Student: One tyrosine stands out in this site, ringed by both acidic and greasy side chains of a 77-residue minibinder. It belongs to an ImmA/IrrE family metallo-endopeptidase from Geomicrobium.

The target sequence is: MKSISCLNPTLIAEKLGIYLRVTEGRTRSEETLGIKIIFLNKNLSPYEKVWAFFHELGHFYLHDLDQRKAVKSVADFMEIQANRFAYYASMPINLVIDEYKRDSLITVDELAHRFQVPLAHAEVRAQQIQSKYILSRGAA

The starting binder is: VVSVFKLTPRQLALLQGNGDDRMDRLIMALQSLVRVSESGAKAKDDKKKKKSKKEAEKLEKEAKEALEDEVEEFRAD

The predicted pose of the binder on its target:
């Protein structure tokens, strides 16, 4: 994936064979008879819809029947994992680095706009990336 | 107040290497599948080039298997 334009939820859902629907109900993902559907609440902003899409997509890829044990602590970890997936999938490291190389003074606000995600999520992702390798003995 | 996104030169070099970050590997596999996948549009026969259609289906299957392998490795950790 060579550009941010390839992060479009409608395009990705089409390529993956996932139905994408807007609903008055809660945001969720469902799979029935091999049919995968992601529902996005109609009142989410466009940026919130991008985030919600990737969060729900994470549930399809990180959760299977073996991880669907009925205990609450497992469900909580599944949500944490879906959020972690969403950070990486909506703001992939290779594309973030490309934007940084184009403008080494880029702000987190500008990253949020380029990736079309809510600022609060871009702030978390930026902190994840900026914190990486700091503790690997290499204050450089 | 403006939050500047900053990386040290060492961080930049290491991030480009993408060493053993398993979530980055999973996302790269997903990106590859999305690139080659053709969501049902190739279900129809091409009168001229069935071999080309078969090759596209093979590439998609291989990308799906690679993604499933990355998912299994991620879950094993």
């Amino acid at each position: 994936m060579k550009s941010i334009s390839c992060l479009n939820p409608t395009l990705i859902a089409e390529k993956l064979g996932i139905y994408l629907r807007v609903t008055e109900g809660r945001t969720r993902s469902e799979e029935t008879l091999g049919i995968k559907i992601i529902f996005l609440n109609k009142n989410l902003s466009p940026y919130e819809k991008v985030w919600a899409f990737f969060h729900e997509l994470g549930h399809f890829y990180l959760h299977d029947l073996d991880q669907r044990k009925a205990v609450k602590s497992v469900a909580d970890f599944m949500e944490i994992q879906a959020n972690r997936f969403a950070y990486y999938a909506s703001m992939p490291i290779n594309l973030v680095i490309d934007e940084y190389k184009r403008d080494s003074l880029i702000t987190v606000d500008e990253l949020a706009h380029r990736f079309q995600v809510p600022l609060a999520h871009a702030e978390v992702r930026a902190q994840q990336i900026q914190s990486k390798y700091i503790l690997s003995r290499g204050a450089a | 107040v403006v939050s500047v996104f900053k990386l040290t030169p060492r961080q930049l070099a290491l991030l480009q290497g993408n060493g053993d970050d398993r979530m980055d590997r999973l996302i790269m596999a997903l990106q590859s599948l999305v690139r080659v996948s053709e969501s049902g549009a190739k279900a129809k026969d091409d009168k001229k080039k069935k071999k080309s259609k078969k090759e596209a289906e093979k590439l998609e299957k291989e990308a799906k298997e690679a993604l499933e392998d990355e998912v299994e490795e991620f879950r094993a950790d």

Tutor: That is the target's Tyr88. The binder meets the site with an opening loop and three helices. The structures and effects on binding here are a model's predictions, plausible perhaps, but never measured. Each design changes the template, meaning the best binder so far.

Student: Suppose the binder has glycine in place of Val34 and phenylalanine in place of Leu67. What happens?

Tutor: Binding likely improves, so both changes enter the template. In helix 2, Val34 rested on the target's Met1, Ile12 and Lys15, whereas glycine only grazes that area. In helix 3, Phe67 keeps the target's Tyr61 and adds Leu16. The ring may cover that greasy patch better, but either change could be responsible.

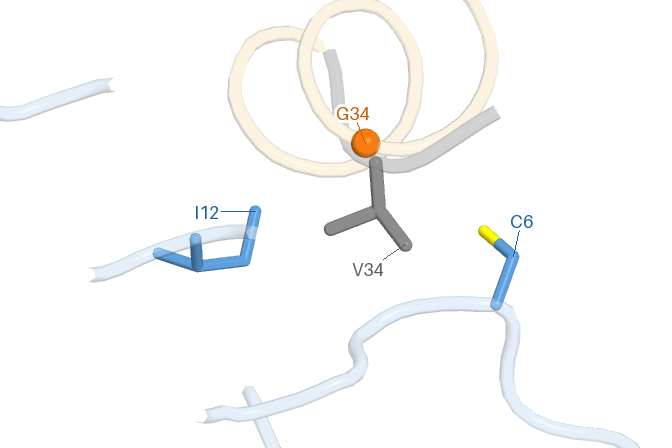
Glycine in place of Val34 near the target's Cys6 and Ile12, with the old binder overlaid in gray, the new residue orange and target residues blue. Each close-up shows one of several predicted models, with close polar atoms joined by dashes; the text counts only contacts that most of the models share.

Student: With aspartate in place of Gln16 and tyrosine in place of Asp24, is binding tighter or looser?

Tutor: Much looser, by prediction. Position 16, in helix 1, lets go of the target's Ile97. Asp24, in helix 2, formed salt bridges with the target's Arg125 and Lys132, which neutral tyrosine cannot replace. It touches only Ile93.

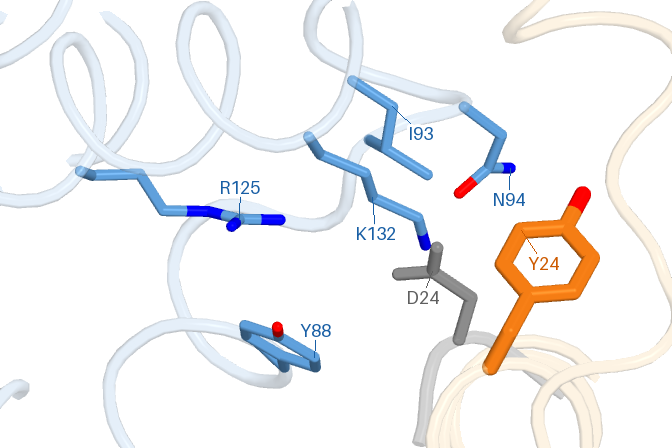
Tyrosine in place of Asp24, with the target's Tyr88, Ile93, Arg125 and Lys132.

Student: Can glutamate in place of Leu15 and histidine in place of Leu33 beat the template?

Tutor: No, predicted binding falls far short. Leu15 lay against the target's Ile93, Lys132 and Tyr133. Glutamate pairs with Arg137 instead, and the pose shifts. His33 keeps the target's Leu16 but loses Lys15. Both greasy spots probably resent polar replacements.

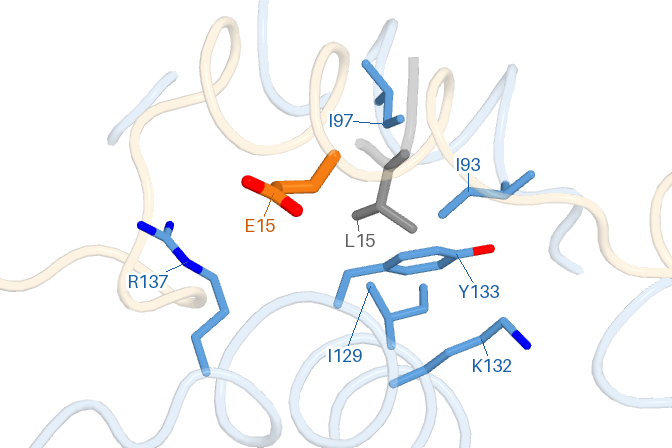
Glutamate in place of Leu15, with the target's Ile93, Lys132, Tyr133 and Arg137.

Student: What is the net effect of methionine in place of Leu14 and arginine in place of Asp21?

Tutor: A large predicted loss. Met14 still touches the target's Tyr133. Asp21, in the loop before helix 2, bridged the target's Arg84 and Lys132 and hydrogen-bonded to Tyr88. Arginine keeps none of this, and is probably repelled by those positive neighbours.

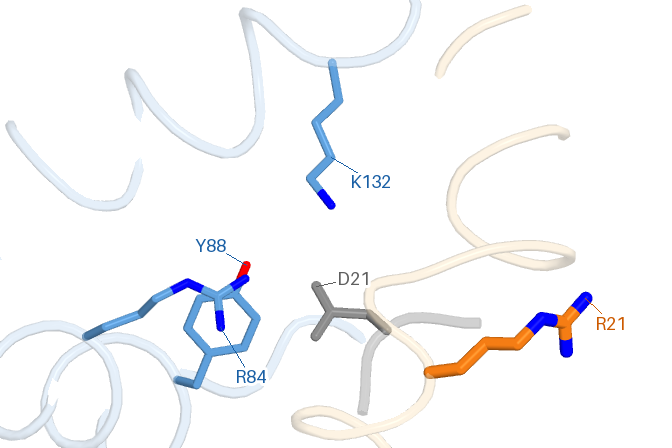
Arginine in place of Asp21, with the target's Arg84, Tyr88 and Lys132.

Student: Frankly, are leucine in place of Phe5 and glycine in place of Lys6 bad news?

Tutor: Yes, modelled binding suffers. Phe5 filled a hydrophobic pocket including the target's Val96, Tyr100, Leu111 and Ala126, and leucine reaches less of it. Position 6 loses its backbone hydrogen bond to the target's Gln130, perhaps because glycine loosens the opening loop.

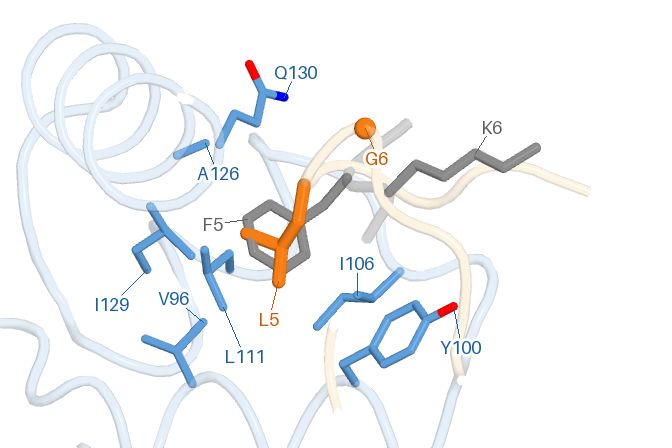
Leucine in place of Phe5 and glycine in place of Lys6, with the target's Val96, Tyr100, Ala126 and Gln130.

Student: Suppose phenylalanine goes in place of both Leu12 and Leu30?

Tutor: Binding would probably weaken sharply, and no reliable pose emerges. Leu12 touched the target's Tyr100, and Leu30 its Leu7 and Ile12. The rings may be too bulky, though there is no trustworthy structure to check.

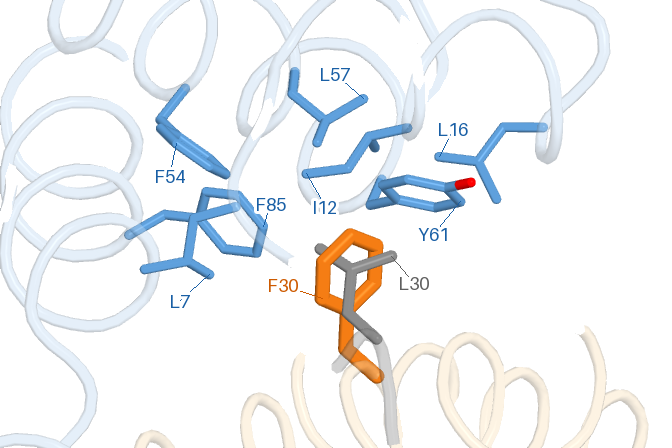
Phenylalanine in place of Leu30, with the target's Leu7, Ile12, Leu16 and Phe54.

Student: Tighter or looser with lysine in place of Glu60 and alanine in place of Val71?

Tutor: Far looser, in the model. Both sit in helix 3. Glu60 paired with the target's Lys15, while lysine, now the same charge, lies against Tyr61 instead. Position 71 trades Tyr61 for the target's Phe77. Charge reversal and reduced bulk could both contribute.

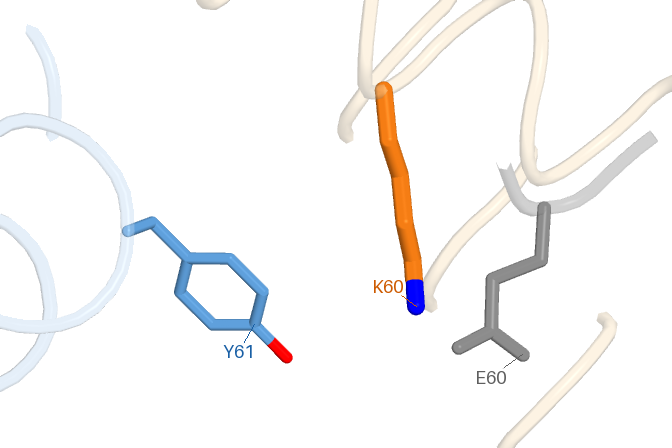
Lysine in place of Glu60, old binder overlaid, with the target's Tyr61.

Student: Can leucine in place of Gln11 and isoleucine in place of Leu33 out-bind the template?

Tutor: No, they are predicted to fall short. Gln11, in helix 1, hydrogen-bonded to the target's backbone at Gln130 and Lys132. Leucine rests nearby but has no polar group to offer. Ile33 keeps the target's Lys15 and loses Leu16.

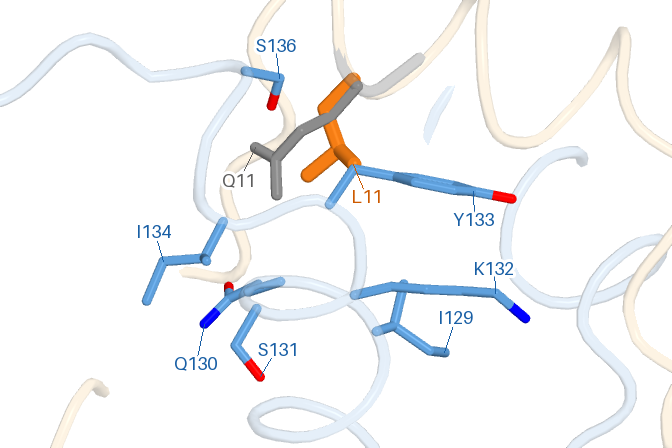
Leucine in place of Gln11, with the target's Gln130, Lys132 and Tyr133.

Student: What is the net effect of leucine in place of Phe5 and valine in place of Gln31?

Tutor: A predicted gain, and both join the template. Leu5 touches just the target's Tyr100 and Ala126. Val31, in helix 2, gives up a hydrogen bond to the target's Asn94 but nestles against Pro92 and Leu95, which plausibly suit a nonpolar side chain. Leu5 also appeared in a losing design, so its partner change seems to matter.

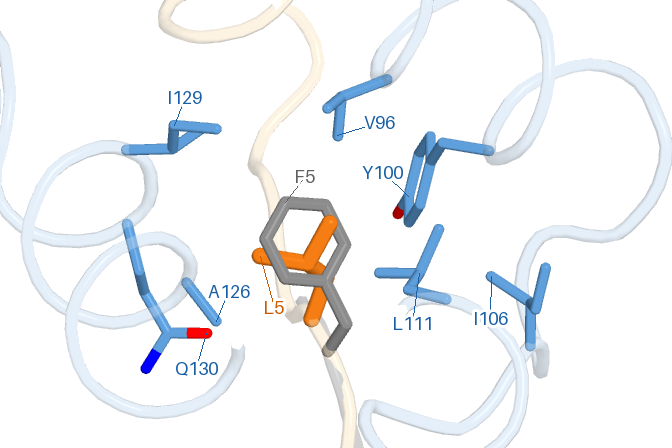
Leucine in place of Phe5, with the target's Val96, Tyr100, Leu111 and Ala126.

Student: Are aspartate in place of Leu14 and leucine in place of Glu38 bad news?

Tutor: Yes, expected binding drops. Leu38, in the loop after helix 2, finds the target's Ser5, Cys6 and Leu11, where glutamate held nothing steadily. But Asp14 leaves the target's Tyr133, and the binder's Gln11 loses its bonds to the target's backbone, which may outweigh that.

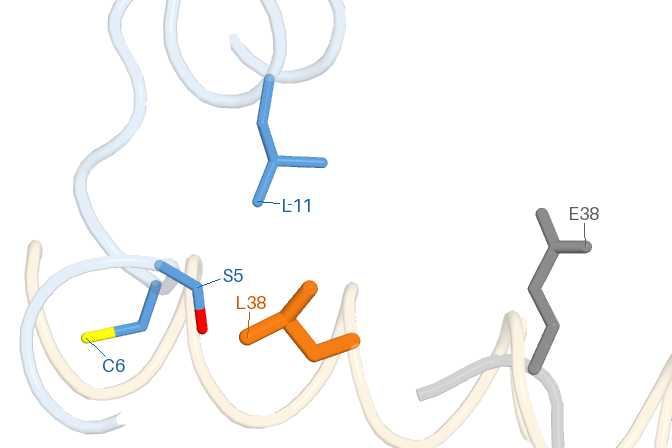
Leucine in place of Glu38, old binder overlaid, with the target's Ser5, Cys6 and Leu11.

Student: Suppose we take valine in place of Leu5 and aspartate in place of Gly19?

Tutor: Binding would probably weaken. Val5 still touches the target's Tyr100 and Ala126, and loop position 19 has no lasting contact either way. The binder's Leu7 and Gln11 lose hydrogen bonds, so the cost may be indirect.

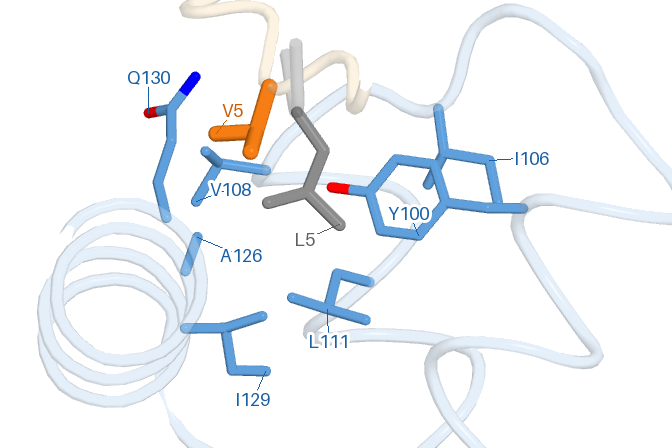
Valine in place of Leu5, with the target's Tyr100, Ala126 and Gln130.

Student: Tighter or looser with leucine in place of both Ser3 and Val36?

Tutor: Looser, by prediction. These loop residues made backbone hydrogen bonds, Ser3 to the target's Val108 and Val36 to its Lys15. Both vanish, and Leu3 touches Ala126 instead. Even backbone bonds can apparently depend on the side chain.

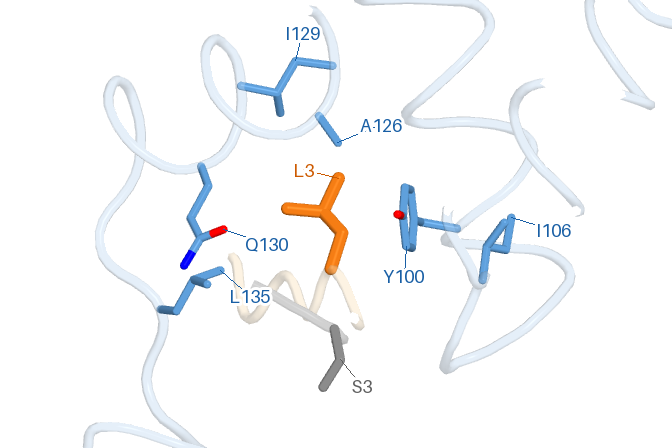
Leucine in place of Ser3, old binder overlaid, with the target's Tyr100, Ile106 and Ala126.

Student: Can phenylalanine in place of Leu14 and asparagine in place of Met23 beat the template?

Tutor: No, computed binding is far weaker, with no dependable pose. Leu14 touched the target's Tyr133. Met23, in helix 2, lay across its Arg84, Phe85 and Tyr88, a largely aromatic surface that short, polar asparagine probably covers poorly.

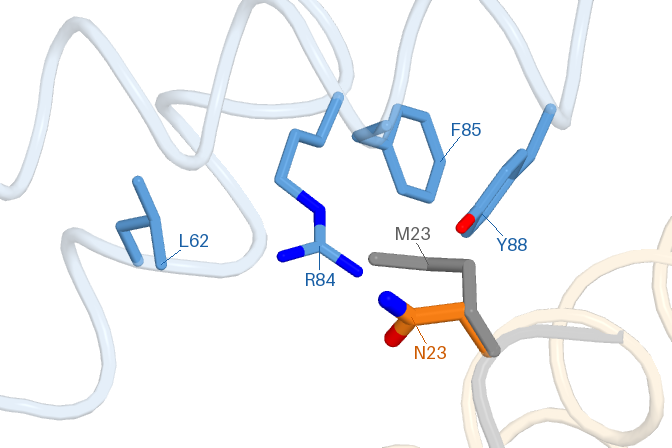
Asparagine in place of Met23, with the target's Arg84, Phe85 and Tyr88.

Student: What is the net effect of tyrosine in place of Arg10 and leucine in place of Val71?

Tutor: A predicted loss. Arg10 only brushed the target's Ser136 and Arg137, while tyrosine settles on Arg137. Leu71 keeps the target's Tyr61. These contacts don't explain the result, though the binder's Leu26 does slip off the target's Phe85.

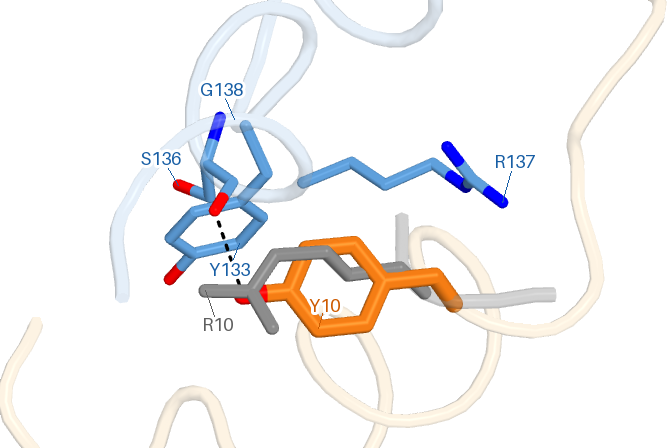
Tyrosine in place of Arg10, with the target's Tyr133, Ser136 and Arg137.

Student: Honestly, are arginine in place of Val4 and glutamate in place of Arg75 bad news?

Tutor: Yes, modelled binding declines. Arg4 leans on the target's Leu105, which valine merely skimmed. Arg75, in helix 3, bonded to the target's Tyr61 backbone and paired with Asp64. Glutamate loses both, and probably repels that aspartate.

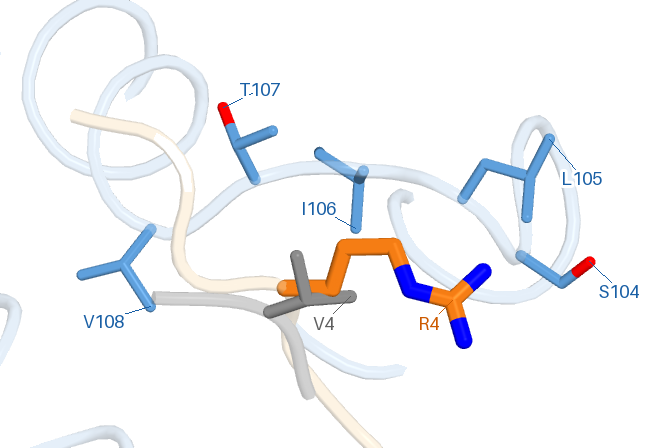
Arginine in place of Val4, with the target's Leu105, Ile106 and Thr107.

Student: Suppose the binder gets isoleucine in place of Val1 and lysine in place of Leu26?

Tutor: Binding likely weakens greatly, and the pose becomes uncertain. Val1 touched the target's Glu123, and isoleucine is a mild swap. Leu26, in helix 2, sat on the target's Phe85, so a charge there is the likelier cause.

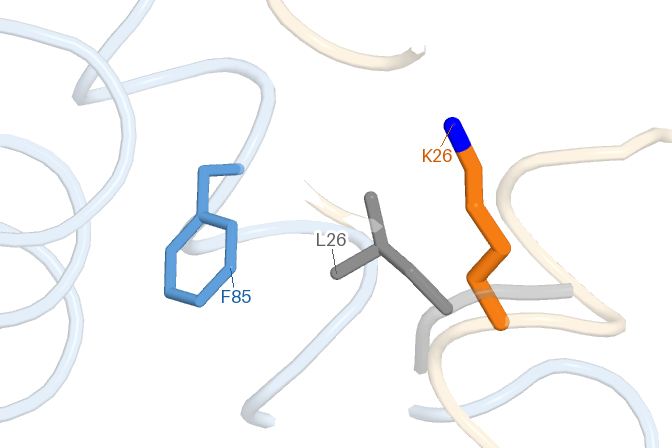
Lysine in place of Leu26, with the target's Phe85.

Student: Tighter or looser with phenylalanine in place of Leu14 and glutamate in place of Val31?

Tutor: Looser, in the model. Phe14 adds the target's Lys132 and Ser136 to Tyr133, but the binder's Leu15 leaves Ile93 and Ile97. Glu31 loses the target's Leu95 and brings charge beside Cys6, Leu7 and Pro92. Since Phe14 allows a pose here, Asn23 looks the likelier reason for the earlier collapse.

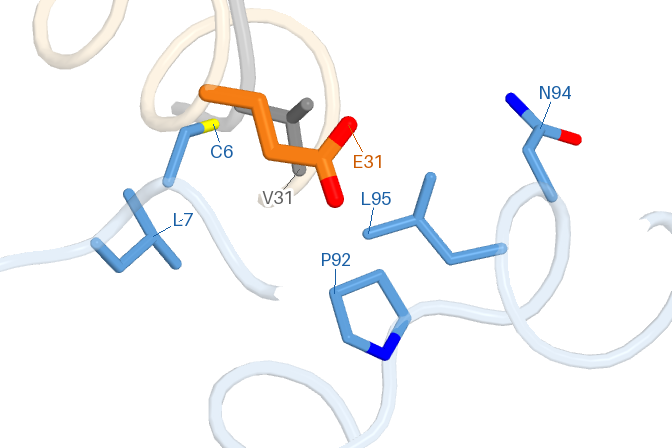
Glutamate in place of Val31, with the target's Cys6, Leu7, Pro92 and Leu95.

Student: Can glutamine in place of Arg10 and alanine in place of Leu30 out-bind the template?

Tutor: No, they are predicted to fall far short, without a credible pose. Arg10 hardly met the target, whereas Leu30 pressed on its Ile12. Alanine may leave a gap there.

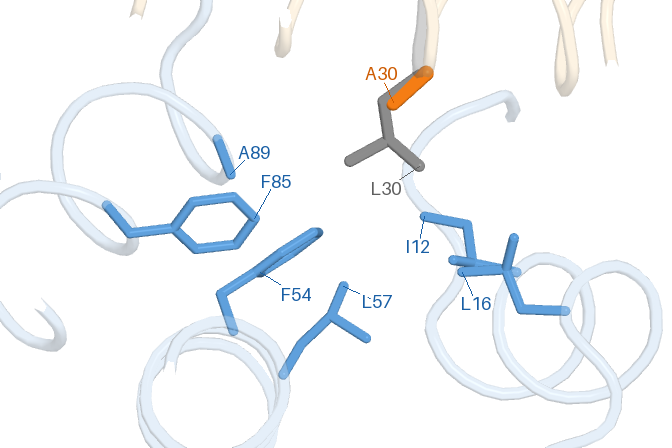
Alanine in place of Leu30, with the target's Ile12, Leu16, Phe54 and Leu57.

Student: What is the net effect of tryptophan in place of Leu30 and valine in place of Glu68?

Tutor: A large predicted loss. Trp30 keeps the target's Ile12 and reaches Phe54, but the binder's Leu33 and Lys64 come off the target's Leu16, suggesting crowding. Position 68 goes from grazing the target's Tyr61 to no stable contact.

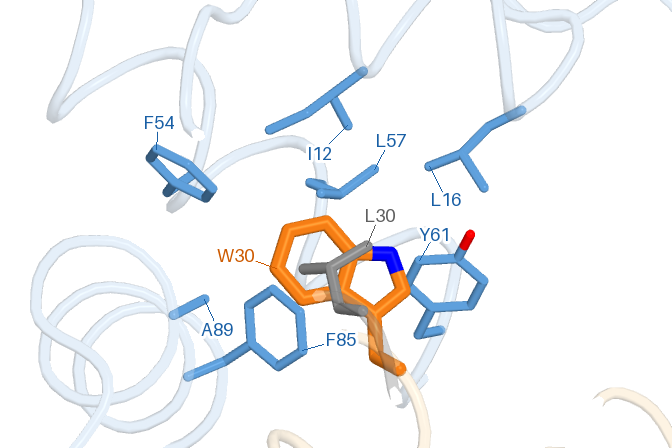
Tryptophan in place of Leu30, with the target's Ile12, Leu16 and Phe54.

Student: Which design comes out best?

Tutor: The template carrying Leu5, Val31, Gly34 and Phe67. It is predicted to bind far better than the start, with a confidently modelled interface.

Its sequence is: VVSVLKLTPRQLALLQGNGDDRMDRLIMALVSLGRVSESGAKAKDDKKKKKSKKEAEKLEKEAKEAFEDEVEEFRAD

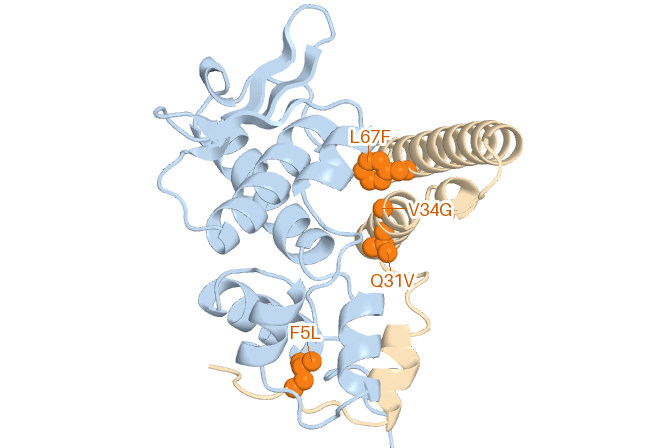
The final complex, with the target pale blue, the binder pale orange and side chains that differ from the start as orange spheres.

Student: So what does this target want?

Tutor: The changes came in pairs, so individual roles are inferred. The predictions favor greasy binder side chains on the target's hydrophobic patches: Leu15 on Ile93 and Tyr133, Met23 and Leu26 on Phe85, Val31 on Pro92 and Leu95, and Leu33 and Phe67 on Leu16. Position 30 seems to need leucine's size, since designs with smaller or larger residues fare much worse.

They also favor matched charges: the binder's Asp21 and Asp24 facing the target's Arg84 and Lys132 around Tyr88, Glu60 near Lys15, and Arg75 beside Asp64. Keep the binder's Gln11 and the backbone hydrogen bonds of its opening loop. Avoid reversing those charges, putting polar groups on greasy patches, or adding bulk that displaces neighbouring contacts.